# Minibinder design against a nucleotidyltransferase-like protein

The target is a nucleotidyltransferase-like protein from Pseudomonadota, possibly a single domain of it. Its site combines an exposed strand edge, a hydrophobic patch formed by helices and strands, and a rim of charged residues. The 79-residue starting binder meets it with three helices and one strand.

Target sequence: MSLLRHAREMQLPDWYIAAGAIRNTVWDRLHDYPGGSSYSDVDLIYFAAARSGSGGDRAIEACLNRATPGFVWEVVNQARVHEWYEQDFGVPLRPLLSSEDGMSFWPETATAVGVRLEDDDSLTIAAPLGLQDLFDLRLRWNDRQASYEIFQRRVEKKCFLARWPRLTLVDQPRRHG

Starting binder: HLLKLLLQRYSYLVALIASDDEEELEEVVRRAKENRREVEEALEELRRRGEYSEEEDERRDAGIYRVRYDPETGQYVIQ

This is the structural model for those sequences.
Amino acid sequence: MSLLRHAREMQLPDWYIAAGAIRNTVWDRLHDYPGGSSYSDVDLIYFAAARSGSGGDRAIEACLNRATPGFVWEVVNQARVHEWYEQDFGVPLRPLLSSEDGMSFWPETATAVGVRLEDDDSLTIAAPLGLQDLFDLRLRWNDRQASYEIFQRRVEKKCFLARWPRLTLVDQPRRHG
Amino acid sequence: HLLKLLLQRYSYLVALIASDDEEELEEVVRRAKENRREVEEALEELRRRGEYSEEEDERRDAGIYRVRYDPETGQYVIQ
Repeated sequence: MSLLRHAREMQLPDWYIAAGAIRNTVWDRLHDYPGGSSYSDVDLIYFAAARSGSGGDRAIEACLNRATPGFVWEVVNQARVHEWYEQDFGVPLRPLLSSEDGMSFWPETATAVGVRLEDDDSLTIAAPLGLQDLFDLRLRWNDRQASYEIFQRRVEKKCFLARWPRLTLVDQPRRHG
Repeated sequence: HLLKLLLQRYSYLVALIASDDEEELEEVVRRAKENRREVEEALEELRRRGEYSEEEDERRDAGIYRVRYDPETGQYVIQ
């Protein structure tokens, strides 16, 4: 809750705390691991097609890092991802339509989840690829954008299967039209 | 029934993230594991009836959902 309250104060359009912060918490708890297993990276995404946050992603990160010692925030405006995506990943990405649209391209289906704290303290959960793989402990490649090689490297580098031995690796992507 | 079970996962996600109480967390984990079994049973029933669509079922879970805390029940509830 504290991280969500700090993120809300930034008043970013279409923002979510997402990805590893959510996935790791759920998988740790479904494995009955103690809380605070030392992750410190927090992904904050938002969508501002206009100039808001020009160069501002780093300023927002600095503000959040100061407000929450012990966490390292990574802030990414989803409206600008297509400008650098090909350089980093070797394939183009179309301009995104929303933060939810951006999540839908992430390499693992269980990573495509975000949470926002609303002004009335209600929570909005975006799960464009559903929660089934997350809750059923399935590590599944999302083939919508990321190559299988990118997925495989992430599985190895992040040690998903060693850290969470109850996961099932699903090499076959979900069927799609 | 299946849709209700799938939507309950959003409430469990919030509770897993937001709960500071270890006893409440243990109950949430237990309910989440039970929900997984109930979903599997519901899917198996649909298969026996020939009403199962793997693609449609996966899409039922996808979406954007708003969840709030209900202090009277002590649970998060989907709006």

Nothing here was tested at the bench; structures and binding effects alike are computed predictions. Each variant is made from, and compared with, the template, meaning the best design so far. All mutations are in the binder.

Variant 1. D57E lengthens an acidic side chain in the third helix that only grazes target Q132. The result is expected to be a much stronger binder and becomes the template. E57 still makes little contact with Q132. Elsewhere, binder E22 gains a salt bridge to target R29, while binder D61 loses contacts with target L131 and Q132. The local contacts do not explain so large a gain.

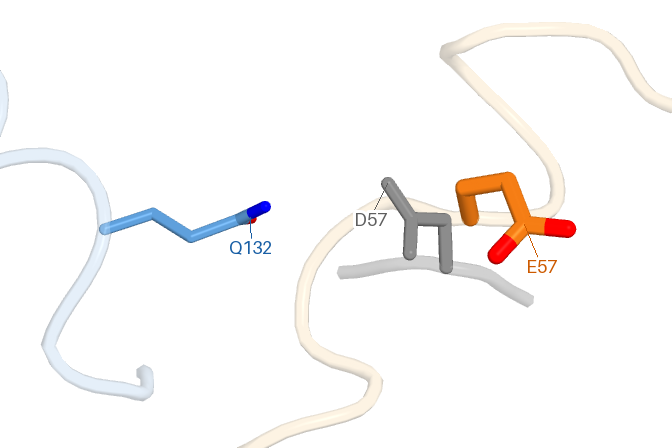
D57E beside target Q132, with the old side chain in gray, the new one in orange and the target in blue. Only one of the repeated predictions is pictured each time, with dashes for its possible hydrogen bonds; the discussion ignores those that don't recur across predictions.

Variant 2. Q75E adds a negative charge in the second strand, at a position with no lasting target contact. A weaker binder is expected, so Q75 stays. The glutamate makes no lasting contact either, and the interface offers no clear reason for the loss.

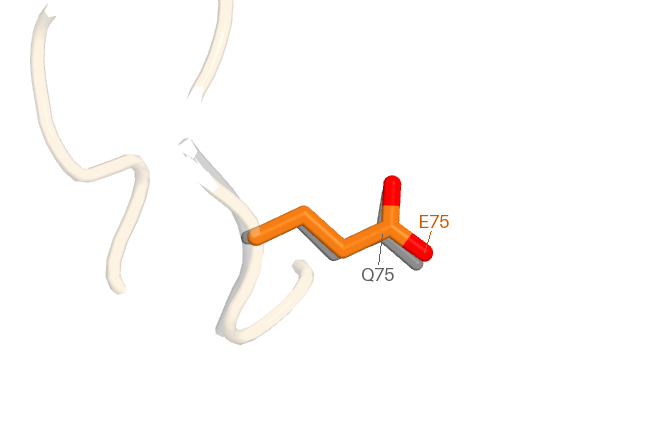
Q75E, with no target residue near enough to draw.

Variant 3. E58R reverses the charge of a third-helix residue that just brushes target Q132. This variant is expected to bind more strongly and is carried forward. R58 makes a backbone hydrogen bond to target Q132 and lies against target R140, while binder A62 gains contact with target P128. The added contacts probably outweigh repulsion between the two arginines.

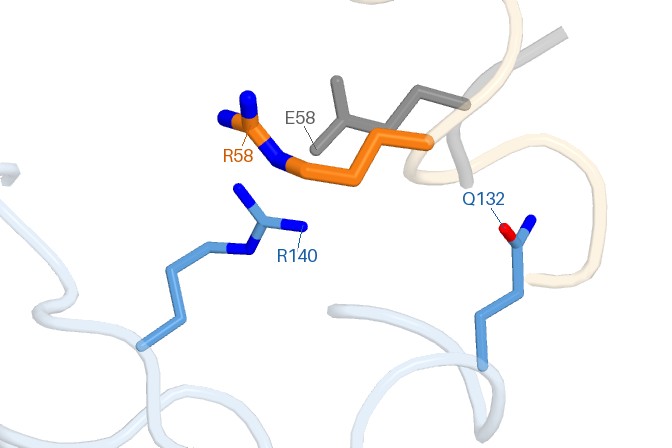
E58R with target Q132 and R140.

Variant 4. R9L and V29I are made together. In the first helix, R9 rests on target L131 and F135 and forms a salt bridge with D136; in the second, V29 touches target R29. The pair is expected to give a weaker binder and is dropped. L9 keeps the hydrophobic contacts but loses the salt bridge, and I29 also reaches target L30. The missing charge pair is a plausible cause, though this variant cannot separate the mutations.

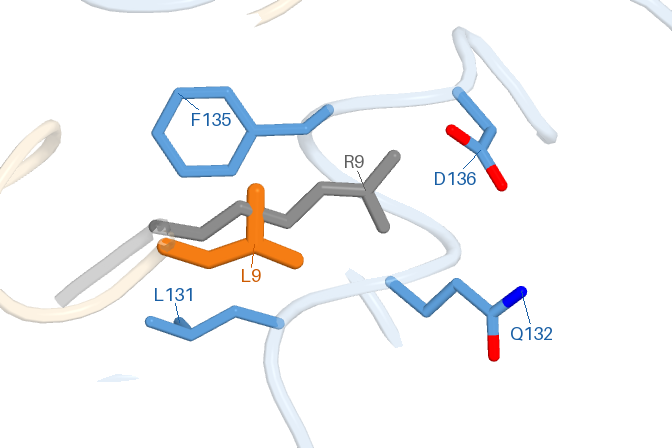
R9L with target L131, Q132, F135 and D136.

Variant 5. A62H puts a ring in the loop before the binder's first strand, where alanine nestles against target P128 and L129. Binding is predicted to be much weaker, and the template stands. H62 keeps only the P128 contact, and binder E57 and R58 lose their backbone hydrogen bonds to target Q132. Histidine may be too bulky for this close approach.

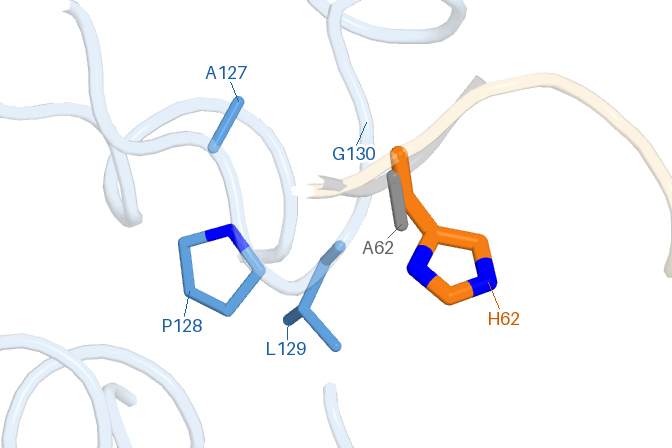
A62H beside target A127, P128, L129 and G130.

Variant 6. R36N shortens a second-helix residue that lies against target D136 and hydrogen-bonds to its backbone. Predicted binding is essentially unchanged, so R36 is retained. N36 bonds to the backbone of target F135 instead, suggesting that one polar contact can stand in for the other.

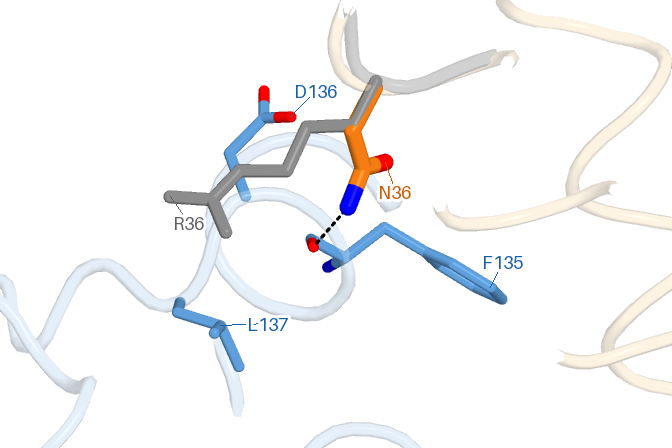
R36N with target F135, D136 and L137.

Variant 7. R58M removes the charge from the residue that contacts target Q132 and R140. The expectation is a much weaker binder, and arginine stays. M58 gives up both contacts and touches target R174, while the salt bridge from binder E22 to target R29 also disappears. Since glutamate and methionine both trail arginine, this position seems to favor a long, positively charged side chain.

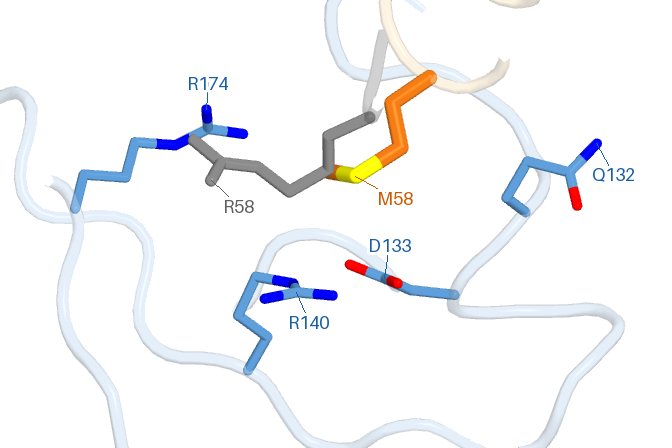
R58M with target Q132, D133, R140 and R174.

Variant 8. L25Y enlarges a second-helix leucine that sits against target R29. It is expected to weaken binding greatly and is not kept. The binder cannot be placed reliably, so the new contacts are unknown. One possibility is that the aromatic ring does not fit the space leucine fills.

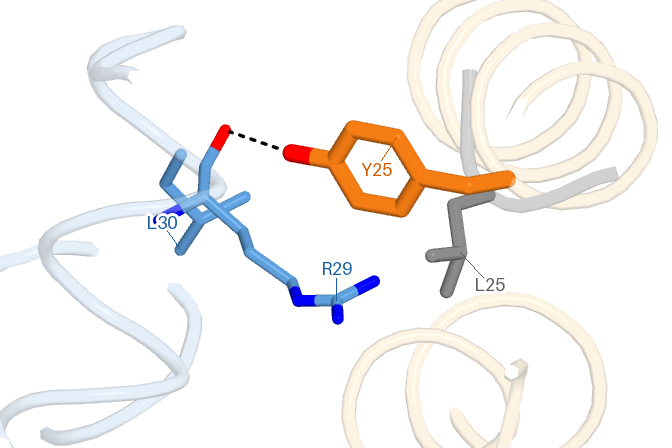
L25Y with target R29 and L30.

Variant 9. R9W replaces the arginine that touches target L131 and F135 and pairs with D136. This is expected to be a weaker binder, leaving the template unchanged. W9 retains the hydrophobic contacts and hydrogen-bonds to target Q132, but cannot form the salt bridge. Leucine shared that limitation, so the charge at position 9 probably matters, even though binder R36 now pairs with target D136.

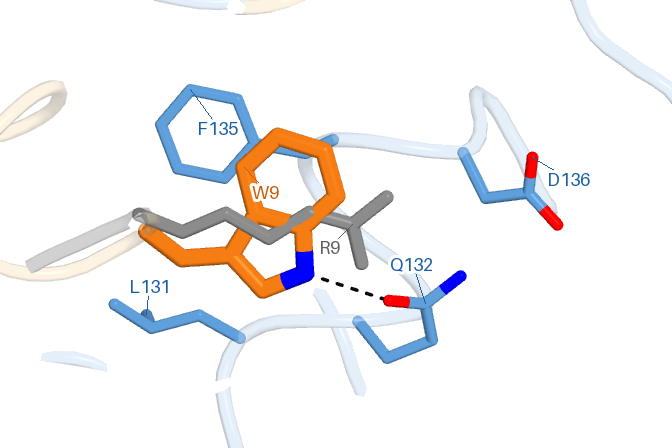
R9W with target L131, Q132, F135 and D136.

Variant 10. I64F alters a first-strand residue lying against target E100 and A126. Predicted binding falls sharply, and isoleucine is kept. F64 has the same partners, but binder E22 and L25 lose target R29, and binder R58 no longer rests on target R140. The larger ring may shift how the whole binder sits.

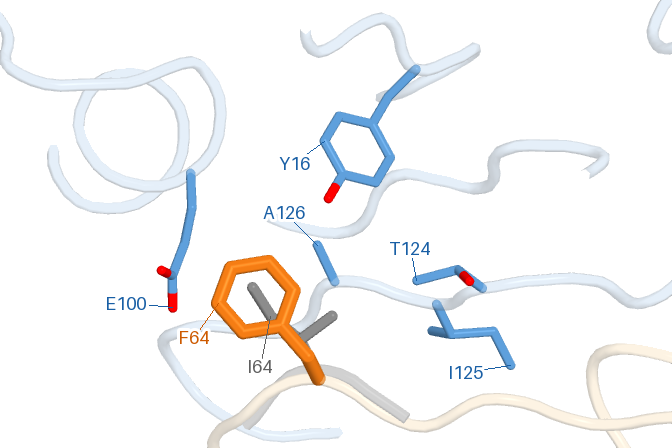
I64F with target Y16, E100, T124, I125 and A126.

Variant 11. Y10V and R66T shrink two side chains. Y10, in the first helix, covers target I125, A127 and L131; R66, in the first strand, touches target E118, pairs with D120 and hydrogen-bonds to S122. The variant is expected to bind about as well as the template and is not adopted. V10 retains only I125, T66 hydrogen-bonds to target T124, and binder R36 gains a salt bridge to target D136. The gains may offset the losses, but the separate effects are unknown.

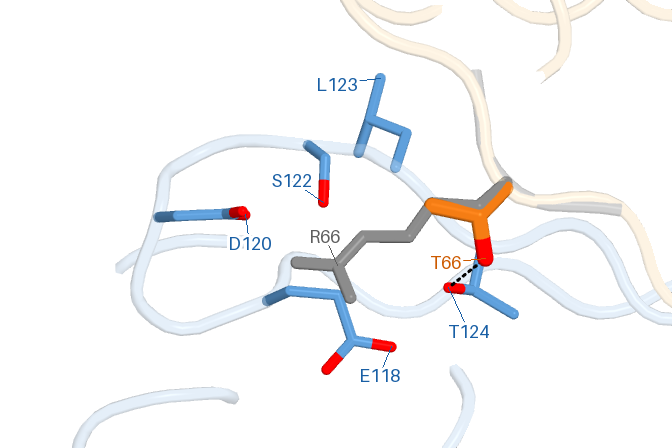
R66T with target E118, D120, S122, L123 and T124.

Variant 12. L16Q puts a polar amide in the first helix, where leucine leans on target R29. A far weaker binder is expected, so L16 remains. No dependable model of the complex emerges. Leucine plausibly suits the nonpolar stem of the target arginine, where a partly buried amide would lack hydrogen-bond partners.

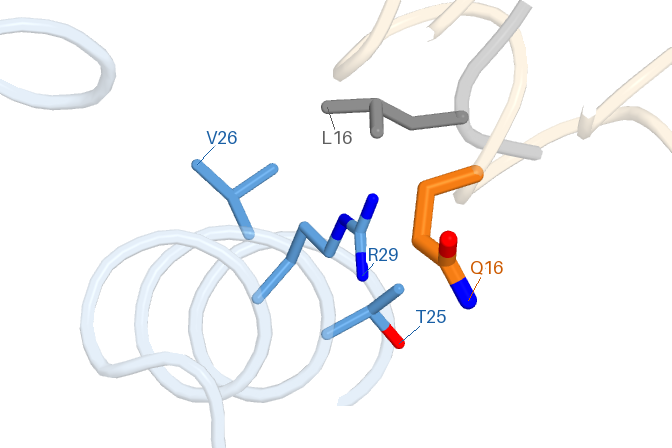
L16Q with target T25, V26 and R29.

Variant 13. V67T swaps a methyl group for a hydroxyl on a first-strand residue whose backbone pairs with target L123. The change is expected to make a much weaker binder and is set aside. T67 preserves the pairing and even adds a hydrogen bond to the backbone of target L123. These contacts do not explain the loss, though stripping water from the hydroxyl may cost more than the bond returns.

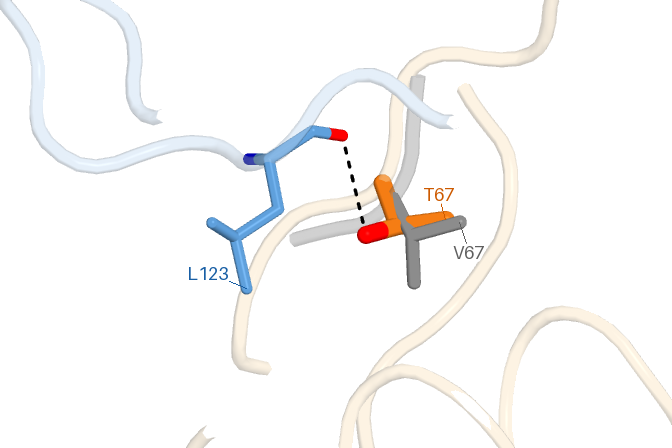
V67T beside target L123.

Variant 14. V14A and L43R are combined. V14, in the first helix, contacts target L123 and I125, whereas L43, in the second, has no consistent target partner. Together they are expected to yield a stronger binder, which becomes the template. A14 only skims the valine's former partners, while R43 forms a salt bridge with target D136 despite the nearby positive charge of target R138. Binder I17 also gains contact with target T25, and binder R58 bonds to the backbone of target L129. The new charge pair or a resettled first helix could be responsible; neither mutation can be credited alone.

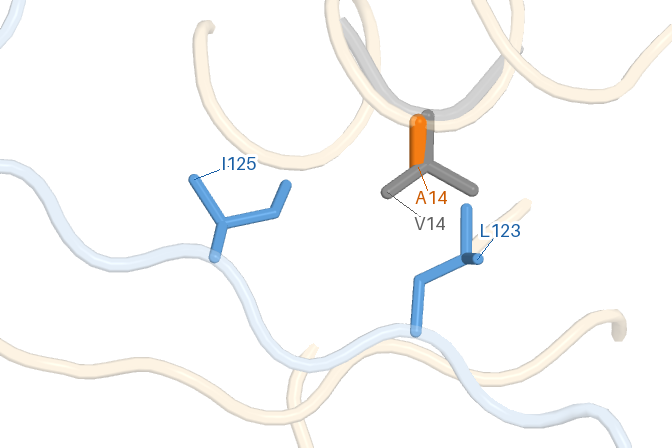
V14A with target L123 and I125.

Variant 15. R66H replaces the strand arginine that engages target E118, D120 and S122. No appreciable change in binding is expected, and R66 stays. H66 touches and hydrogen-bonds to target T124, while binder R68 takes over the salt bridge to target D120. As with threonine, alternative polar contacts appear to compensate.

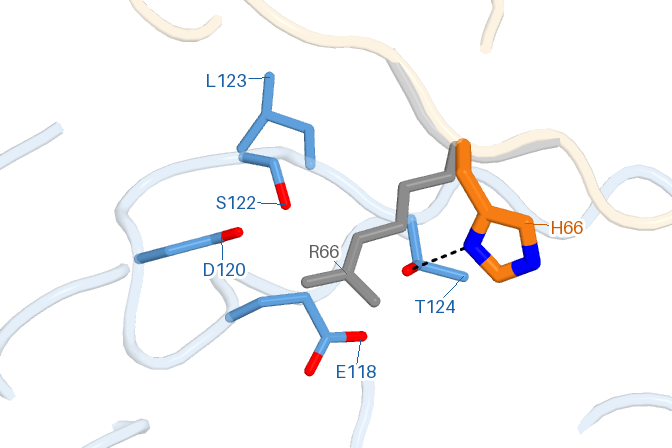
R66H with target E118, D120, S122, L123 and T124.

Variant 16. V29I, now alone, adds a carbon to a side chain touching target R29. The variant is expected to be a comparable binder and is not carried forward. I29 keeps that contact, while binder L25 loses it. This points toward R9L as the cause of the loss in variant 4, although the templates differ.

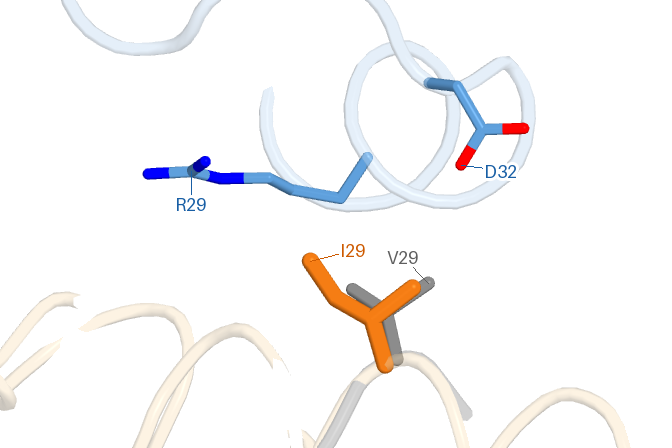
V29I with target R29 and D32.

The best design overall is variant 14, which carries V14A, L43R, D57E and E58R. It is expected to be a much stronger binder than the starting design, and its interface is modelled with confidence.

Final binder: HLLKLLLQRYSYLAALIASDDEEELEEVVRRAKENRREVEEAREELRRRGEYSEEEERRRDAGIYRVRYDPETGQYVIQ

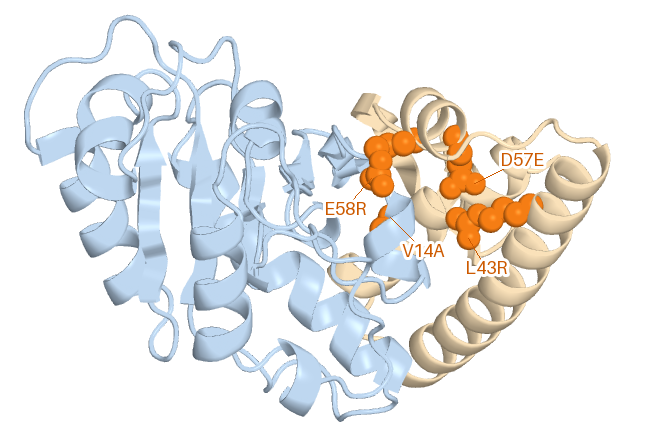
The final complex, with the target in pale blue, the binder in pale orange and side chains that differ from the start as orange spheres.

The predictions favor a binder that covers this target's hydrophobic patch and pairs with its strand edge. Binder Y10, Y12, L13, L16 and I17 cover the surface around target I22, I125, L131 and F135, although Y12, L13 and I17 were not varied. Binder G63, Y65 and V67 make backbone hydrogen bonds with target A127, I125 and L123. The preferred side chains at the sensitive packing positions are aliphatic: leucine at binder positions 16 and 25, alanine at 62, isoleucine at 64 and valine at 67.

At the rim, the predictions favor binder R9 facing target D136, with binder E57 and R58 near target Q132. They also favor the combination of a small residue at binder position 14 and arginine at 43, while positions 29, 36 and 66 tolerate some change. They argue against rings at 25, 62 or 64, polar groups at 16 or 67, loss of the positive charge at 9 or 58, and glutamate at 75.